# Mutating an antibody Fv against a phage head-tail connector protein

The target is the phage gp6-like head-tail connector protein from Lactobacillus.

Target sequence: MTLDELKTQLLQELNLDDTEENQSTLNALVEDSLSFVKDSVDSKADTEEMLQDGMFVRAVKTLATQMFYDRTLANGTSIGLRMMLSHLKGKVGSNGWLR

Starting Fv, with heavy (H:) and light (L:) chains each numbered sequentially: VH: EVQLQQSGAELVKPGASVKLSCTASGFAITERGMHWVKQRPEQGLEWIGRIFANNGSIKYDPKFQGKATITADTSSNTAYLQLSSLTSEDTAVYYCARGLSPGYWGQGTTLTVSS VL: DIVLTQSQKFMSTSVGDRVSVTCKASQNVSSELAWYQQKPGQSPKALIYSASYRDSGVPDRFTGSGSGTDFTLTISNVQSEDLAEYFCQQSYSSTRTFGGGTKLEIK

A model of the two together, with the target as the first chain:
């Protein structure tokens, strides 16, 4: 999966019209969420390598969705997201992501 | 120790095809994306494409679609680059790499297309 | 395609100097930018990844900085062995691209 494919899928999952305004908002949220999830798991790993993992993709989409509806994260990150991050961290070995 | 051993130099005629190889040791090619890069003195480094051998996902730069075919054989731990309908513009050094951020690169294969 | 522009094609310096090689991306690449060194007759060698992290074995005199569109490779205390061509490379897009290169000459 590429980052552009992820953005397209999320636009559809949120049932948003494909407008410049919606794309701009979603791009920012996806990029912020991607940075957060990646830094929580392995900040040095290649992003596209991580995007090949279905749970990594779900974690990014989950955070972006939460931020779309609550930009301040007033109730913090969800328990489901934290469980996904914990699982993804278990995939990082002494040689980095997936080893 | 991680190593990428590329096949030897090739001298081929225009219109032919060639298949370059890149054999990995010290890691399995299913662990990381395997990339191919073309270098000509005046044009610098050009990314051709990459393969994720674990799921067969392939991406090409549009400039190389129809020219290049990237494959992998996990049983021999080898990635391949096939170039078709060769012209003088295909004369270059071709590198394979494990990843690109950071990348570990093979020694390169010189391809000369000459009549 | 994301175009990476290295505005200086050639740079000349002396041993002990400090030089900066710049790279400008045509659009935001976040911190998904690497720097490579290629010495004459050799394969490219990774210097910097994720904009500012040195690869294993790279001397401390090489530092990377920047994010978004403007990136810099700084070489402090230049040594004669730093004679090379330097390339930036982005991995933000699935279609990777390289800068045009900067040849560093040592007087």

All structures here are models, so every effect on binding is a prediction and not a measurement.

## H:R32->Y/H:S101->A/L:S94->G

The starting Fv is the first baseline. Its H:R32, in CDR-H1, hydrogen-bonds to the backbone of target W97 (target residues carry no prefix). H:S101 in CDR-H3 grazes K44 and D46, and L:S94 in CDR-L3 grazes T2 and E48.

The modelled interface deteriorates sharply, leaving no reliable binding pose. With three simultaneous mutations, the cause cannot be assigned.

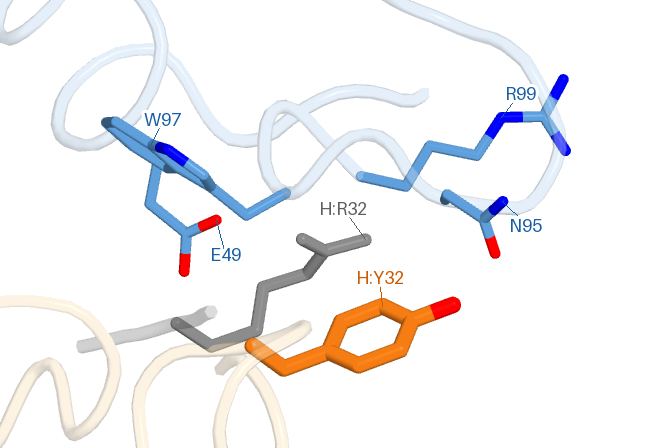
H:R32->Y near E49, N95, W97 and R99, with the old side chain gray, the new one orange and target residues blue. Here and below, any dashes link polar atoms that lie close in one sampled model; the description keeps to bonds found in a majority of the models.

## H:S57->D/L:S91->N

H:S57 in CDR-H2 has no lasting contact with the target, while L:S91 in CDR-L3 brushes D46.

The variant comes out behind in the prediction. The aspartate stays out of contact and the asparagine still only brushes D46, so the contacts offer no explanation.

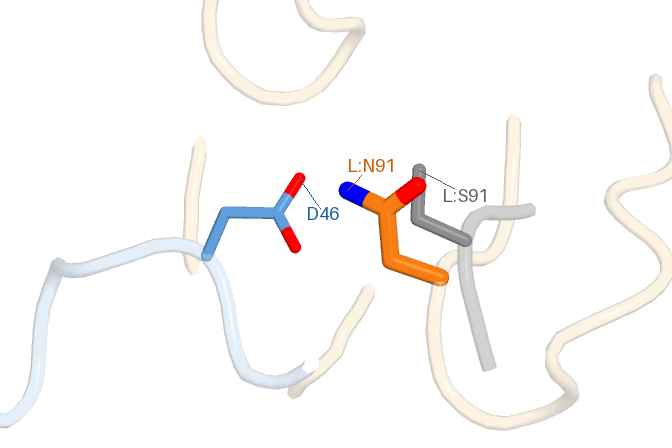
L:S91->N beside target D46.

## H:E31->G/L:Y49->D

H:E31 in CDR-H1 lightly touches E49 and R99. The framework residue L:Y49 rests against K44, in a target loop.

Together these mutations are predicted to be harmful. H:G31 grazes E49 and L98, and H:R32 gains a salt bridge to E49, but L:D49 loses hold of K44. Lysine has a long hydrocarbon stem, which a short carboxylate may cover poorly despite its complementary charge.

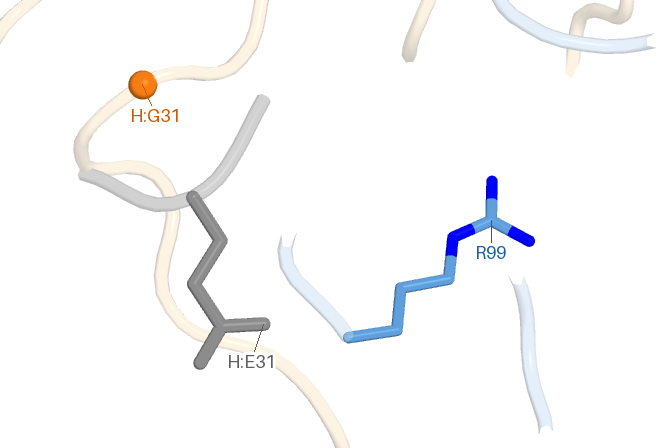
H:E31->G near target R99.

## H:R50->M

H:R50 in CDR-H2 forms a salt bridge with E48, on a target helix.

This single mutation puts the variant far behind in the prediction, with no dependable pose. Methionine is long and flexible but uncharged, so it probably leaves E48 short of an important partner.

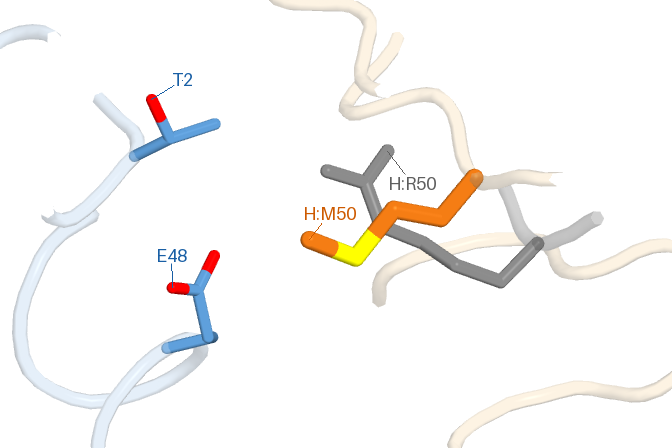
H:R50->M with target T2 and E48.

## H:A28->S/H:S57->D/H:P102->G

These residues lie in CDR-H1, CDR-H2 and CDR-H3, respectively, and none touches the target consistently.

The modelled interface deteriorates severely, and the Fv cannot be placed with confidence. No lost contact accounts for this. H:S57->D has now appeared in two unfavorable variants, though never alone.

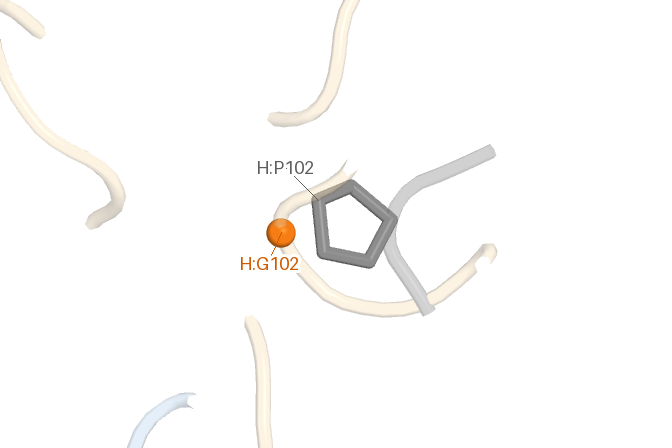
H:P102->G, with no target residue close enough to be drawn.

## H:R50->H/L:E32->Y/L:S50->N

H:R50 pairs with E48. L:E32 in CDR-L1 makes a salt bridge with K38 and a hydrogen bond to T47, while L:S50 in CDR-L2 skims S43 and K44.

The combination is predicted to be very harmful and yields no trustworthy pose. Histidine is short and mostly neutral, and tyrosine lacks glutamate's charge, so two salt bridges probably disappear together.

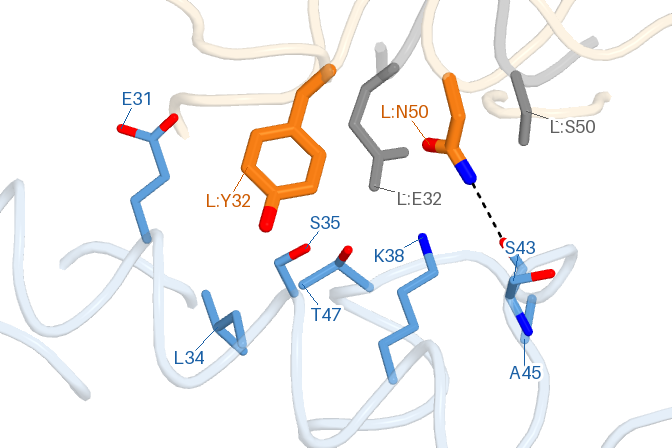
L:E32->Y/L:S50->N near target E31, K38, S43 and T47.

## H:S101->Y/L:Y49->E/L:Y92->I

H:S101 sits at the edge of K44 and D46, L:Y49 leans on K44, and L:Y92 in CDR-L3 hydrogen-bonds to target E31.

In the prediction this variant falls far behind, without a credible pose. A second acid at L:49 fails to help, but crowding at H:101 or the change at L:92 could also be responsible.

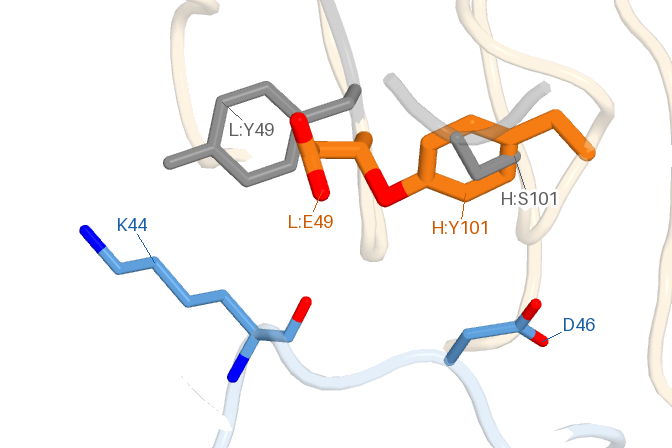
H:S101->Y/L:Y49->E beside target K44 and D46.

## H:S101->D/L:Y92->W

H:S101 makes glancing contact with K44 and D46, and L:Y92 donates its hydrogen bond to target E31.

The modelled interface deteriorates greatly, and no convincing pose remains. Aspartate may be repelled by D46, or tryptophan may be too large for its site.

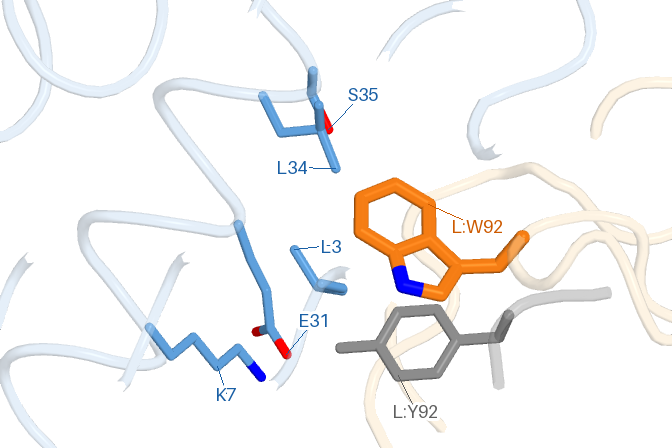
L:Y92->W among target L3, K7, E31, L34 and S35.

## H:S101->V/L:Y92->S

The same two residues change: H:S101 next to K44 and D46, and L:Y92 with its bond to target E31.

This pair is predicted to be harmless but no real gain, so the baseline stays. H:V101 packs against D46, while L:S92 loses steady contact. The tyrosine's hydrogen bond is apparently dispensable here, although the valine may be offsetting its loss.

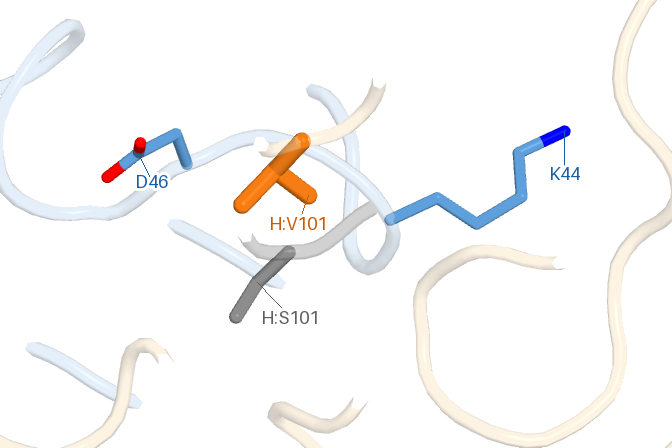
H:S101->V beside target K44 and D46.

## H:F52->R

H:F52 in CDR-H2 lies against the helical residues E48, E49 and Q52.

The mutation is predicted to be highly harmful, with no reliable pose. Although arginine complements the glutamates in charge, this patch seems to need the broad, rigid face of an aromatic ring.

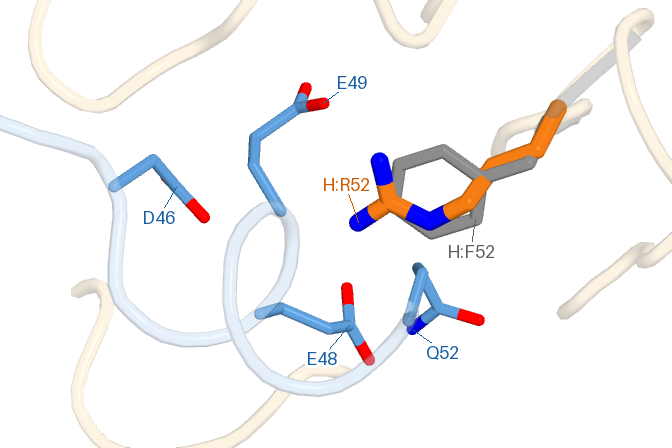
H:F52->R laid onto the earlier design's pose, near target D46, E48, E49 and Q52.

## H:R32->P/L:Y49->L

H:R32 hydrogen-bonds to the W97 backbone, and L:Y49 packs against K44.

The modelled interface improves, and this variant becomes the baseline. H:P32 only grazes E49 and R99, so the W97 bond is not essential. L:L49 keeps the K44 packing. Elsewhere, L:N28 gains a hydrogen bond to target E31, L:S50 gains one to K38, and L:Y53 packs against S43. The smaller leucine may let the light chain settle closer, though the proline could contribute too.

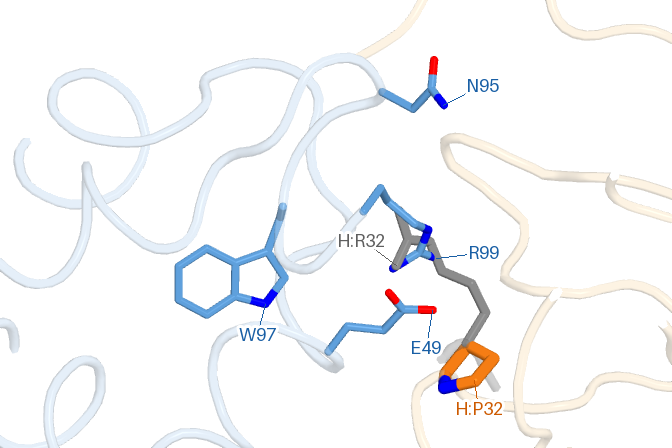
H:R32->P near target E49, N95, W97 and R99.

## L:E32->I/L:S50->W

L:E32 engages K38 and T47. In the new baseline, L:S50 hydrogen-bonds to K38 and the S43 backbone.

The variant lands far behind in the prediction and has no dependable pose. Both replacements are hydrophobic, probably stripping K38 of its polar partners, and tryptophan may also crowd the loop.

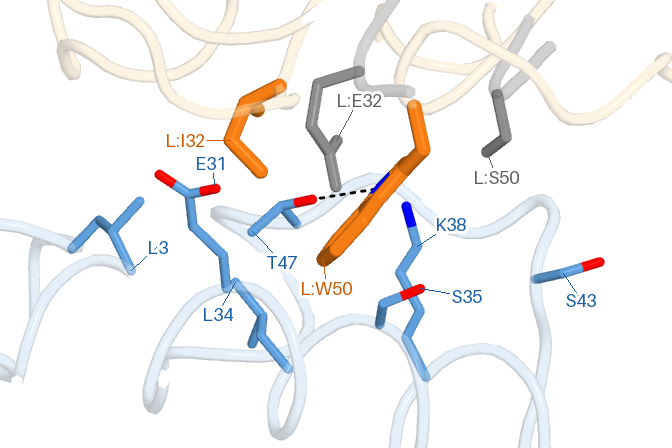
L:E32->I/L:S50->W near target E31, K38, S43 and T47.

## H:F52->Y/H:L100->M/H:P102->G

H:F52 covers E48, E49 and Q52. In CDR-H3, H:L100 has no persistent target contact and H:P102 now brushes K44.

The trio is predicted to be helpful, and all three mutations enter the baseline. H:Y52 preserves the ring's packing and adds hydrogen bonds to E48 and E49, while H:M100 and H:G102 make no steady contact. The added hydroxyl is the most visible explanation, but effects on the shape of CDR-H3 cannot be excluded.

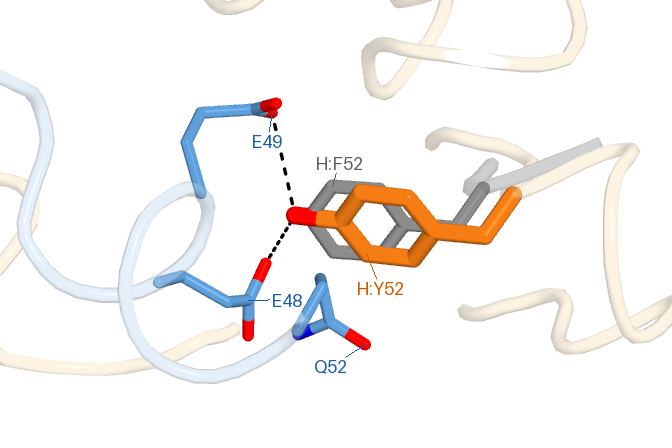
H:F52->Y against target E48, E49 and Q52.

## H:F27->E/L:S50->D

H:F27 in CDR-H1 has no stable target contact. L:S50 bonds to K38 and the S43 backbone.

The modelled interface deteriorates markedly. H:E27 grazes L98, and L:D50 packs against K44 without either of the serine's bonds. L:Y92 also loses its bond to target E31 and its packing with L3. The light chain may be less well seated, and removing H:F27 could separately disturb CDR-H1.

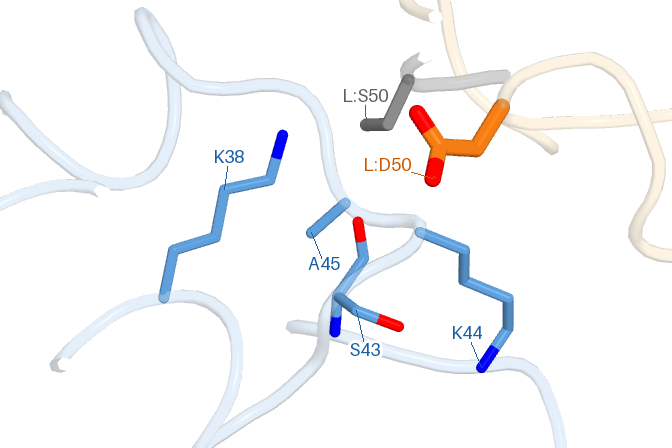
L:S50->D near target K38, S43, K44 and A45.

## H:G33->H/H:R98->V/H:S101->Y

H:G33 in CDR-H1 hydrogen-bonds to E49 through its backbone. In CDR-H3, H:R98 packs against target L98, while H:S101 now has no regular contact.

These mutations are predicted to be strongly harmful, and no credible pose emerges. A ring in place of glycine may block the approach to E49, though either of the other mutations could be at fault.

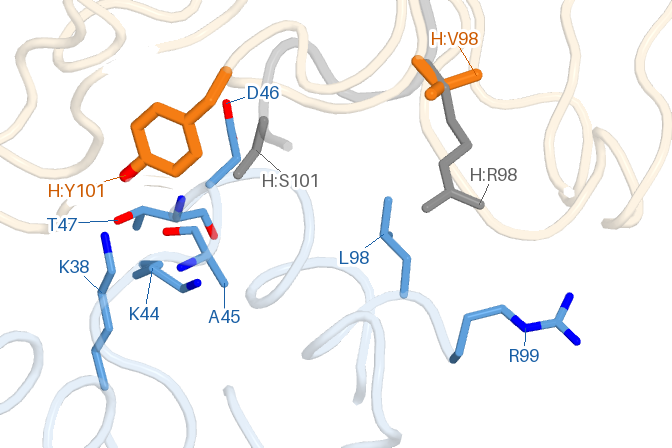
H:R98->V/H:S101->Y laid onto the earlier design's pose, near target K44, D46, L98 and R99.

## L:S91->N

L:S91, changed alone this time, lightly touches D46.

The variant comes out behind in the prediction. Asparagine makes the same faint contact, so the reason is unclear. This mutation may also account for some of the earlier loss alongside H:S57->D.

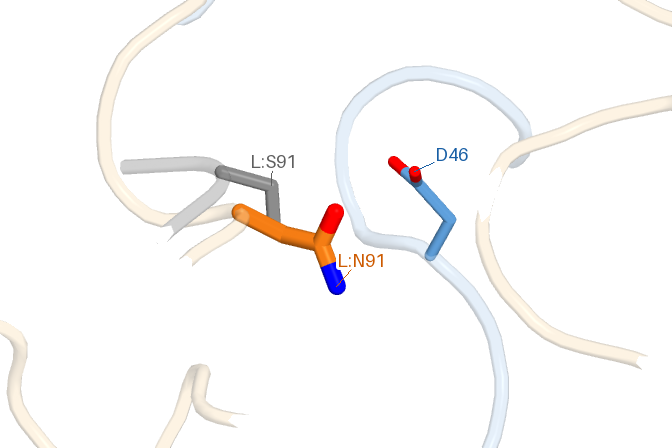
L:S91->N next to target D46.

## L:L49->Y

L:L49 packs against K44, and this mutation restores the starting residue.

The modelled interface deteriorates and the pose shifts. L:Y49 and H:S101 now pack against R99, and L:E32 moves close to the like-charged D46. L:S50 loses both hydrogen bonds, and L:Y53 leaves S43. This isolates a benefit of leucine in the current baseline, probably because its smaller size lets CDR-L2 meet the target.

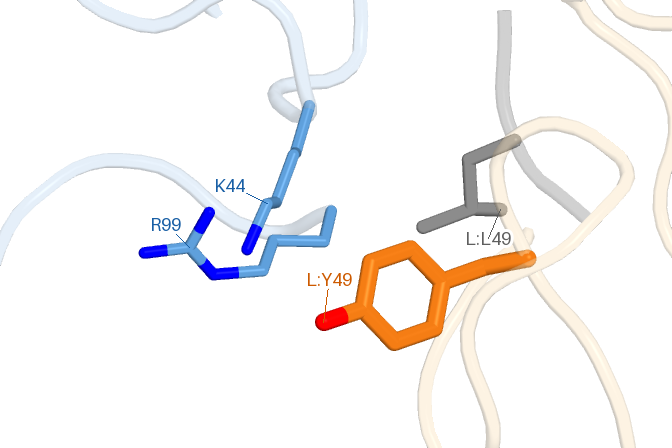
L:L49->Y with target K44 and R99.

## H:E31->S

H:E31 now grazes only E49, another glutamate.

The variant comes out ahead in the prediction and becomes the baseline. H:S31 merely brushes L98, so relief of charge repulsion is a likelier reason than a new contact. Glycine also removed this charge earlier, but L:Y49->D may have masked any benefit.

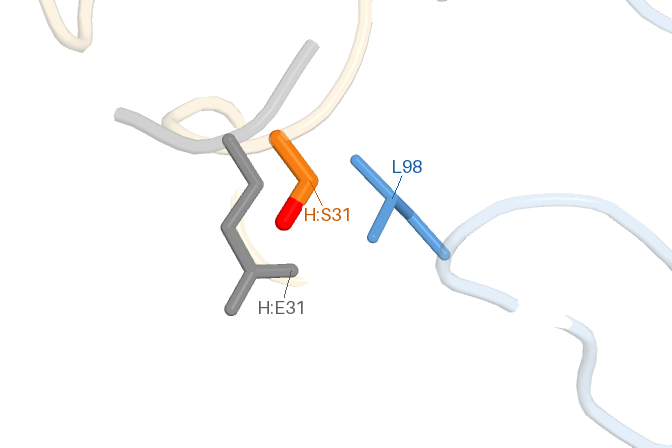
H:E31->S near target L98.

## The resulting design

The best design carries H:E31->S/H:R32->P/H:F52->Y/H:L100->M/H:P102->G/L:Y49->L. It comes out far ahead of the starting Fv in the prediction, with a confidently modelled interface.

Final sequence: VH: EVQLQQSGAELVKPGASVKLSCTASGFAITSPGMHWVKQRPEQGLEWIGRIYANNGSIKYDPKFQGKATITADTSSNTAYLQLSSLTSEDTAVYYCARGMSGGYWGQGTTLTVSS VL: DIVLTQSQKFMSTSVGDRVSVTCKASQNVSSELAWYQQKPGQSPKALILSASYRDSGVPDRFTGSGSGTDFTLTISNVQSEDLAEYFCQQSYSSTRTFGGGTKLEIK

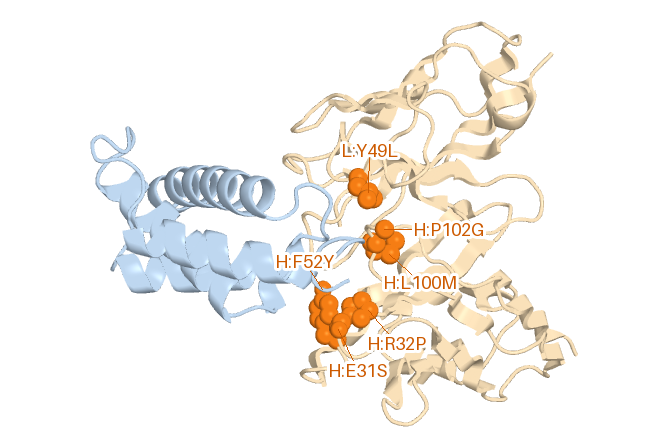
The whole final complex, with the target pale blue, the binder pale orange and side chains that differ from the start as orange spheres.

## What this target wants from a binder

Around the target's acidic D46, E48 and E49, the predictions favor positive charge and hydrogen-bond donors. H:R50 pairs with E48, and L:R96, never mutated, bridges D46 and E48. H:52 needs an aromatic ring, with tyrosine adding a bond to E48 in the final model. The H:G33 backbone bonds to E49, H:N55 to Q52 and L:S94 to E48.

At K38 and the S43–K44 loop, the models favor an acid at L:32, a small hydroxyl at L:50 and a compact hydrophobic residue at L:49, with L:Y53 packing alongside. L:N28 and L:Y92 bond to target E31. The latter also contacts L3 and K7, although it proved replaceable in one early variant.

The predictions argue against losing the H:R50 charge, arginine at H:52, asparagine at L:91, tyrosine at L:49 and glutamate at H:31. Acids at L:49 or L:50, aromatic or acidic residues at H:101, and replacements of L:E32 also look unfavorable, but only on evidence from combined mutations. Throughout, an opposite charge seems useful only when the side chain also preserves the local packing and hydrogen bonds.